The target is L-methionine sulfoximine/L-methionine sulfone acetyltransferase, and the binder is a nanobody of 113 residues. Every structure here is computed, and every effect on binding is a model's prediction rather than a measurement.

Target sequence: MTYLLRDAVPADLPGIREIYNDAVLNTTAIWNEQAVDLGNRQAWFEARQAQGYPILVAVDAADQVLGYASFGDWRPFEGFRHTVEHSVYIRNDQRGNGLGPKLMHALIERARACNKHVMVAAIESGNAASIRLHQRLGFTLNGQMPQVGVKFGRWLDLTFMQLILNPDALPPTME

Starting nanobody: QVQLVESGGGLVQPGRSLRLSCAASGYTVSYKANAWYRQAPGKQRELVASINSFGKLYYADSVKGRFTISRDNGKNTVYLQMNSLKPEDTAVYYCNVPGSSYWGQGTQVTVSS

Here is the predicted structure of the unmutated complex.
């Protein structure tokens, strides 16, 4: 089946919520245990919009959301303002169809367009598929933090990876 | 300790203008996105306008062409110029650092004939 990549609109939020909640309830991709309502995703959408940060969706011919990707600020202190952390989620029945790489390639270009210097991936360390995907995209492994999370009654390790978007660029000058 | 203090609200006739100010302390307004939200009685809070650290602007469809967000980096202050006000613009207006828990206390705008 063909798909289209585009920026999310509010009508996509029910589909985004379903994918997000599947990740919350059934995976180690999100280290929360409670599903969220539509208002939660609406607030998240508005915050990304106000920041000027994209939310990208992959949709089928019927405009059903097959996957999405976004980024937000990595840490709150002002010195981190050129660093974002991203996430990419694929609807359960669509995994293995090449959507992850397509969404990530597009998101990386949008991070460059937002004048970001670094993208950080924080990946549960048992998720070898995600780690391999990020390595193929040019991310480098930067560290592992054992047992920093918990879900499903077991400790979870966290792997950090990063992509330096413009390796030779100096920090933007202040105007 | 980020603080956001809104001012400039009031009662105004339809078609008139108001300028809201958000005096910020504890962060540099040019380094973050800054936004105005509003909440009318019985309704959910909605994003009205934002300006991000690169100067990219957003406006809700209901205010495009009438409202202008801006900032004065020297005063560390964010503004919302509201022209051609309509009764539907009646709400408490809040400034916010998007993606954070930092909100002002709000300023009431009432548009009534």

The site on the target includes a helical stretch from Glu46 to Gln51, a loop bearing Pro76, Glu78 and Arg81, the neighbours Cys114 and Asn115, and Met174 and Glu175 at the C-terminus. Residues are numbered sequentially along each chain, not by an antibody scheme. Each round edits the template, the best nanobody so far, and is compared with it.

## Round 1: Lys32→Gly

Lys32, in the binder's CDR1, hydrogen-bonds to the backbone of the target's Pro76. Replacing it with glycine brings a large predicted loss, and no reliable binding pose emerges. Glycine has no side chain to reach that backbone, and its flexibility may also loosen the CDR.

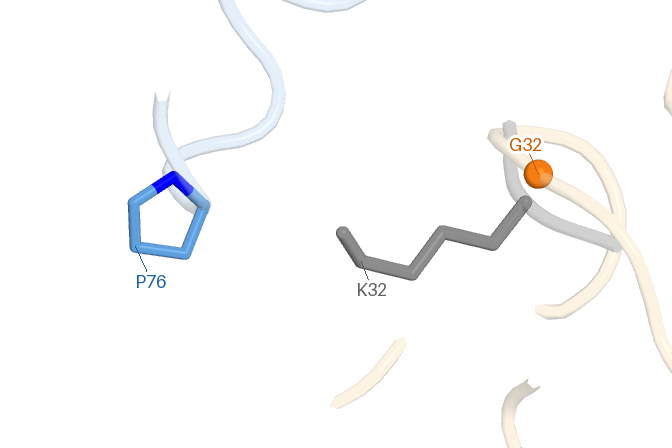
Lys32→Gly overlaid on the template's pose near target Pro76, with the old side chain gray, the new residue orange and the target blue. Throughout, dashed lines are the polar contacts of just the one model drawn; some don't hold up in repeat predictions, and the text doesn't count them.

## Round 2: Tyr58→Gly and Pro98→Leu

Tyr58 in CDR2 lies against the target's Gln49 and hydrogen-bonds to it. Pro98 in CDR3 rests on target Ala50 and Gln51, with a backbone hydrogen bond to the latter. The modelled interaction gets much weaker, leaving the nanobody's placement uncertain. Both edits disturb contacts with the same helix, and either could be responsible.

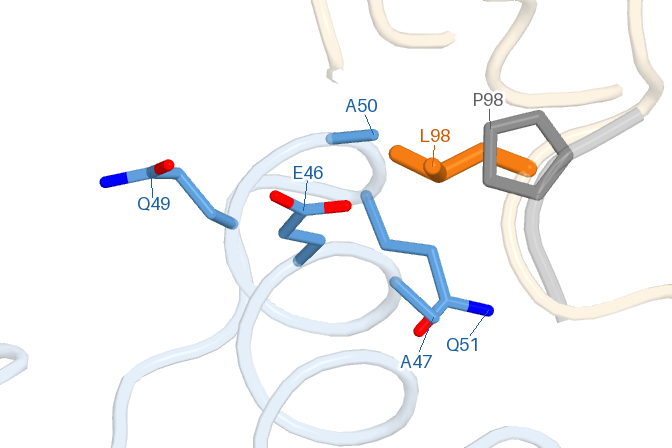
Pro98→Leu overlaid on the template's pose beside target Gln49, Ala50 and Gln51.

## Round 3: Ser30→Arg

Ser30 in CDR1 only grazes the target's Met174. Arginine comes out ahead in the prediction and joins the template. It too just brushes Met174, so direct contacts do not explain the gain. Attraction to the target's acidic C-terminal end is a possible reason.

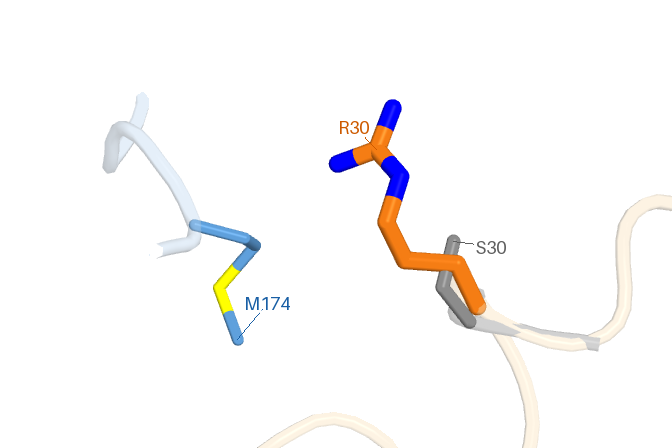
Ser30→Arg beside target Met174.

## Round 4: Tyr27→Arg

Tyr27 in CDR1 makes marginal contact with the target's Glu78. The edit is predicted to destabilize the complex severely, and the model settles on no convincing pose. So slight a contact cannot account for this; the ring may instead support the shape of CDR1.

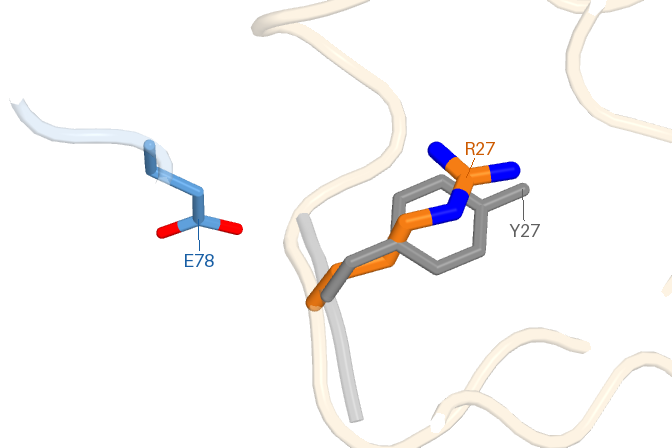
Tyr27→Arg near target Glu78.

## Round 5: Ala35→Gly and Gly99→Ser

The binder's Ala35 skims target Ala50, while its Gly99 skims target Ala47 and Gln51. The modelled interface deteriorates sharply.

Gly35 has no consistent contact, and Ser99 grazes only Ala47. The binder's Phe54 and Pro98 gain packing on target His82 and Ala47, respectively, but Pro98 loses its backbone hydrogen bond to Gln51. CDR3 may sit differently on the helix, through either edit or both.

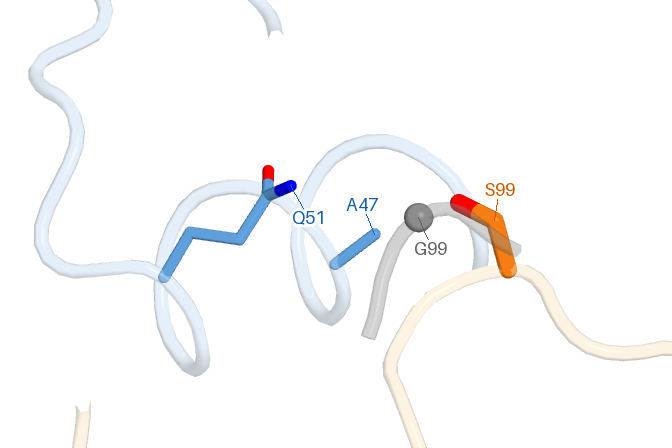
Gly99→Ser near target Ala47 and Gln51.

## Round 6: Tyr27→Lys and Lys32→Tyr

Tyr27 sits at the fringe of the target's Glu78, and Lys32 bonds to the backbone of target Pro76. The pair falls far behind in the prediction.

Lys27 still hardly reaches Glu78. Tyr32 keeps the backbone bond and adds packing on Glu78, but the pose shifts. Given round 4, losing the ring at 27 could be enough, although Tyr32 may contribute.

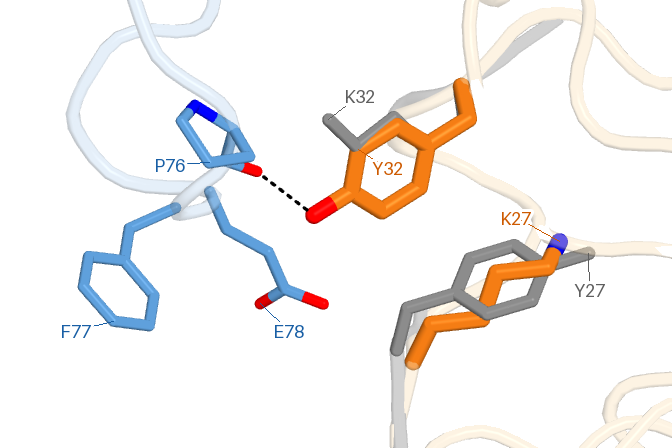
Tyr27→Lys and Lys32→Tyr beside target Pro76, Phe77 and Glu78.

## Round 7: Tyr58→Gln

Tyr58 offers the target's Gln49 both packing and a hydrogen bond. Glutamine produces a large predicted loss.

Gln58 bonds to the backbone of Gln49 without packing on it. The binder's Leu47 loses its packing on target Ala50, and its Ser50 and Asn52 lose their hydrogen bonds to the helix backbone. A new salt bridge from Lys32 to target Asp73 does not compensate. The tyrosine ring probably seats this whole face of the nanobody.

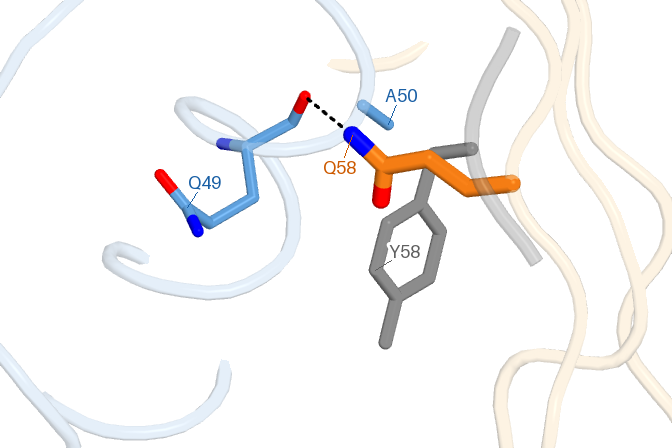
Tyr58→Gln next to target Gln49 and Ala50.

## Round 8: Phe54→Asp

Phe54 in CDR2 leans on the target's Cys114 and Asn115. With aspartate, the modelled interaction gets stronger, and the edit is carried forward alongside Arg30. Asp54 trades the packing for a hydrogen bond to Asn115, whose amide plausibly suits a small polar partner better than a hydrophobic ring.

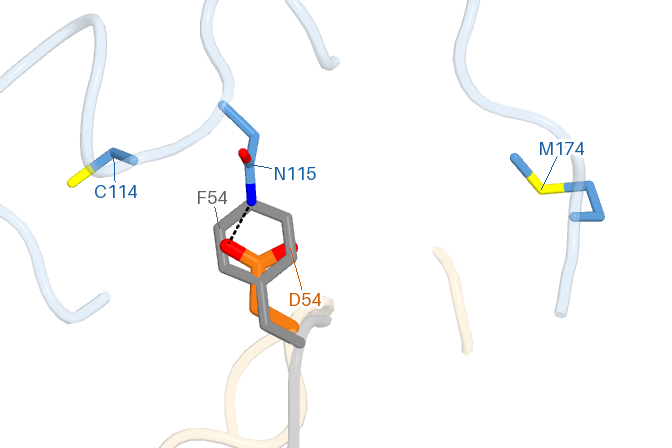
Phe54→Asp with target Cys114, Asn115 and Met174.

## Round 9: Lys32→Asp and Tyr58→Asn

Lys32 donates a hydrogen bond to the backbone of target Pro76, and Tyr58 holds target Gln49. Together the edits are predicted to destabilize the complex greatly, and no dependable pose remains. Aspartate cannot donate that bond and brings negative charge toward an acidic region, while asparagine lacks the ring. Their effects cannot be separated.

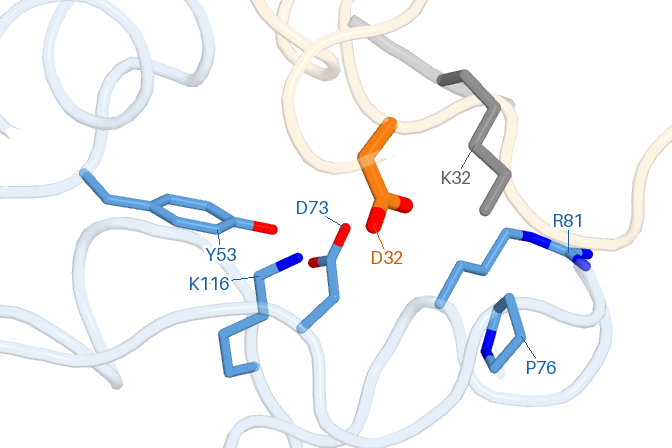
Lys32→Asp overlaid on the template's pose among target Asp73, Pro76, Arg81 and Lys116.

## Round 10: Pro98→Asp

Pro98 fits against the target's Ala50 and Gln51, its backbone bonded to Gln51. The modelled interface deteriorates badly, with no well-defined pose. A carboxylate is probably costly to bury against alanine, and CDR3 also loses proline's rigidity.

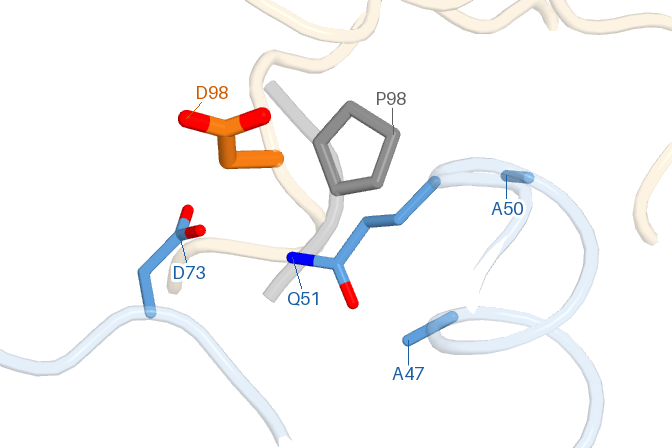
Pro98→Asp overlaid on the template's pose near target Ala47, Ala50, Gln51 and Asp73.

## Round 11: Ala33→Tyr

Ala33 in CDR1 presses on the target's Gln51. Tyrosine comes out far behind in the prediction, and the nanobody cannot be placed with confidence. A space that fits a methyl group likely has no room for an aromatic ring.

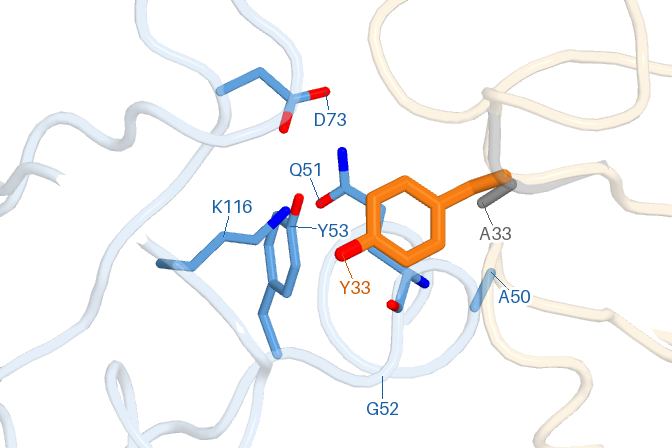
Ala33→Tyr overlaid on the template's pose by target Ala50, Gln51, Gly52 and Tyr53.

## Round 12: Tyr31→Leu and Ala35→Met

Tyr31 in CDR1 spreads across the target's Glu78, Arg81 and Met174, whereas Ala35 only brushes target Ala50. The predicted loss is large, and the binding pose becomes unreliable. Leucine gives up a broad, flat surface and methionine may crowd the helix, but neither is tested alone.

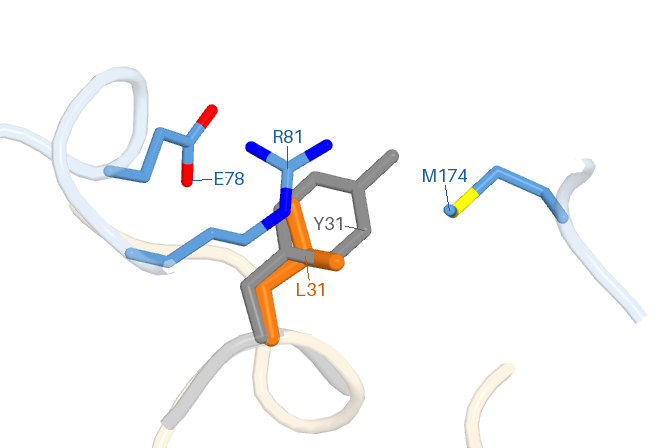
Tyr31→Leu overlaid on the template's pose against target Glu78, Arg81 and Met174.

## Round 13: Ser101→Asp

Ser101 in CDR3 has no lasting contact with the target. The prediction is essentially unchanged, and the template keeps serine. Asp101 finds no partner either, which probably explains the tolerance, although the binder's Pro98 loses its packing on target Gln51.

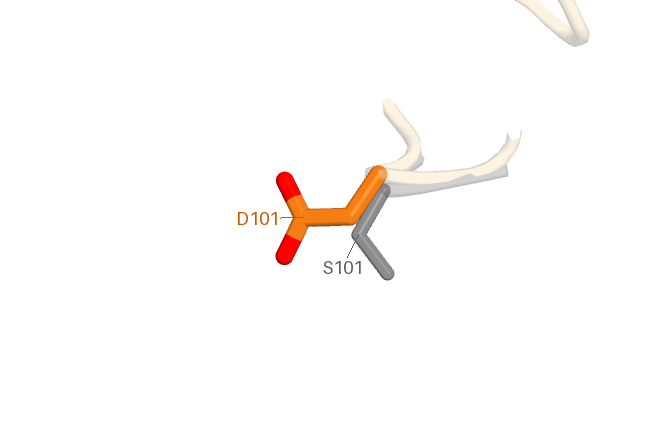
Ser101→Asp, with no target residue close enough to be drawn.

## Round 14: Pro98→Phe

Pro98 provides close packing on target Ala50 and Gln51, plus a backbone bond to Gln51. With phenylalanine the modelled interaction becomes far weaker, and no credible pose is found. Since aspartate, and leucine in a paired edit, fare similarly, proline's compact shape and fixed backbone seem to matter more than hydrophobicity.

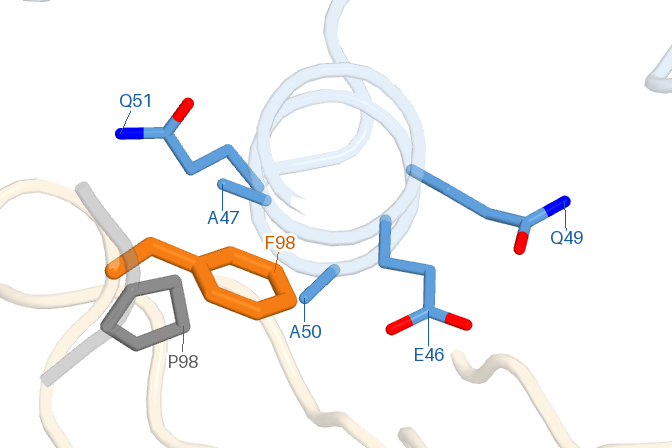
Pro98→Phe overlaid on the template's pose along the target helix from Glu46 to Gln51.

## Round 15: Ala33→Tyr and Gly99→Trp

Ala33 contacts the target's Gln51, and Gly99 lightly touches target Ala47 and Gln51. The combination is predicted to destabilize the complex heavily, leaving its pose unresolved. Tyr33 does this alone in round 11, so little can be learned about Trp99.

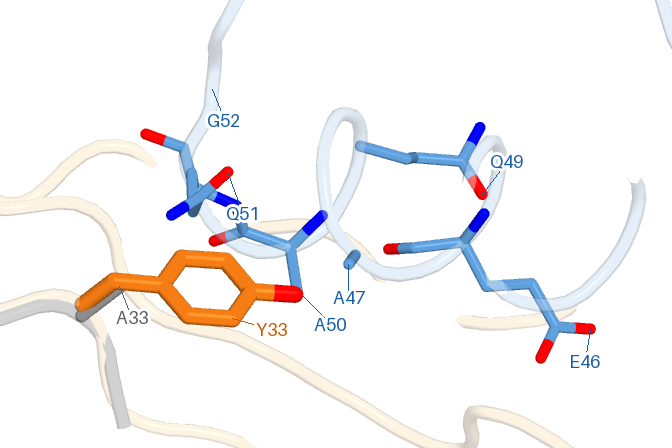
Ala33→Tyr overlaid on the template's pose near target Ala50, Gln51 and Gly52.

## Round 16: Thr28→Arg and Lys32→Arg

Thr28 in CDR1 hydrogen-bonds to the target's Glu78 through both backbone and side chain, and Lys32 bonds to the backbone of target Pro76. The modelled interface improves, and both arginines enter the template.

Arg28 replaces the hydrogen bonds with a salt bridge to Glu78, while Arg32 preserves the bond to Pro76. Long, positive side chains plausibly suit this acidic region, but the gain belongs to the pair.

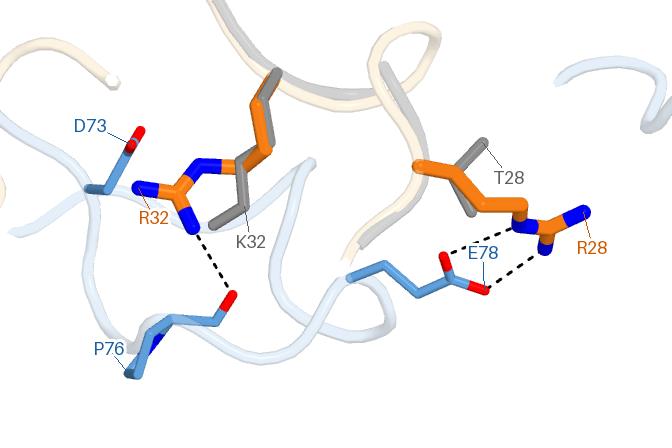
Thr28→Arg and Lys32→Arg with target Asp73, Pro76 and Glu78.

## Round 17: Tyr31→Gln

In this template, Tyr31 lies on the target's Glu78 and Arg81. Glutamine gives a predicted loss, even though it keeps both contacts, reaches target Met174 and adds a hydrogen bond to Arg81. The contacts alone do not explain this; a rigid ring may fit better than a flexible chain.

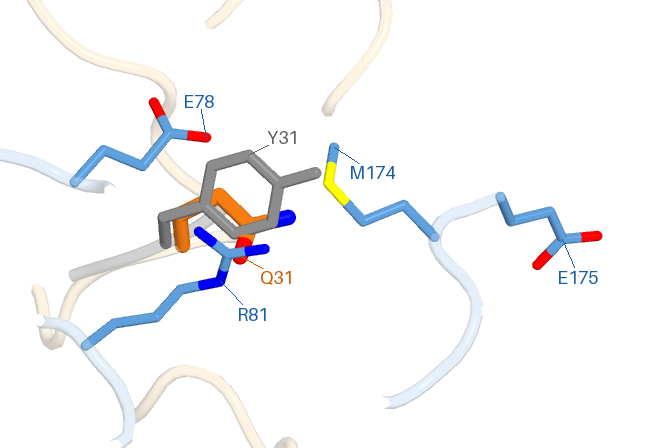
Tyr31→Gln among target Glu78, Arg81, Met174 and Glu175.

## Round 18: Tyr31→Arg and Tyr58→His

Tyr31 covers target Glu78 and Arg81, and Tyr58 packs against and bonds to target Gln49. The variant comes out behind in the prediction.

His58 retains both kinds of contact. Arg31 keeps its packing and forms a salt bridge with Glu78, but sits near the like charge of Arg81. The binder's Arg28 swaps its salt bridge to Glu78 for a backbone hydrogen bond, and its Asp54 lets go of target Asn115, while its Gln44 gains contact with target Gly39. Repulsion and competition for Glu78 may contribute, though His58 cannot be excluded.

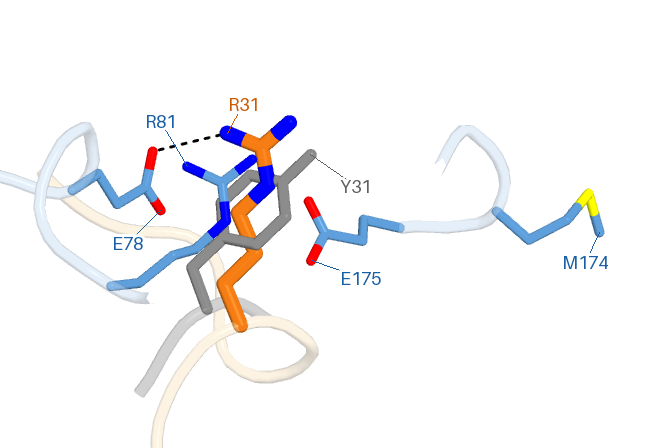
Tyr31→Arg among target Glu78, Arg81, Met174 and Glu175.

## The resulting design

The best design is the template from round 16, carrying Thr28→Arg, Ser30→Arg, Lys32→Arg and Phe54→Asp. It shows a large predicted gain over the start, with a confidently modelled interface. Here Arg30 packs on the target's Glu175 and forms a salt bridge with it, contacts not seen when that edit first appears.

Final nanobody: QVQLVESGGGLVQPGRSLRLSCAASGYRVRYRANAWYRQAPGKQRELVASINSDGKLYYADSVKGRFTISRDNGKNTVYLQMNSLKPEDTAVYYCNVPGSSYWGQGTQVTVSS

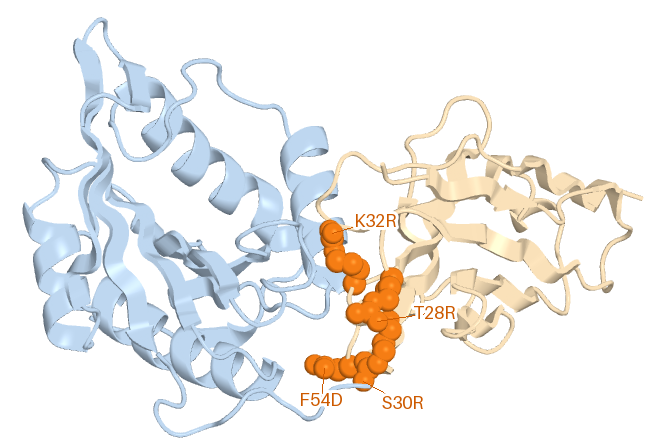
The whole final complex, with the target pale blue, the binder pale orange and the side chains that differ from the start as orange spheres.

## What this target wants

Along the target's helix, the predictions favor a close fit: a small residue at binder position 33 against Gln51, proline at 98 against Ala50 and Gln51, and tyrosine at 58 on Gln49. The binder's Leu47, Ser50 and Asn52, never edited, complete this face with packing and hydrogen bonds to the helix backbone.

Around it, they favor positive residues at binder positions 28 and 30, facing target Glu78 and Glu175, and a long hydrogen-bond donor at 32 for the backbone of Pro76. Tyrosine is preferred at 31, across target Glu78 and Arg81, and aspartate at 54, beside target Asn115.

The predictions argue against bulk at binder position 33, replacing Pro98, stripping the side chain from 32, or giving up the rings at 27, 31 and 58. Positive charge is not favored throughout CDR1, and an added salt bridge or hydrogen bond does not ensure a predicted gain.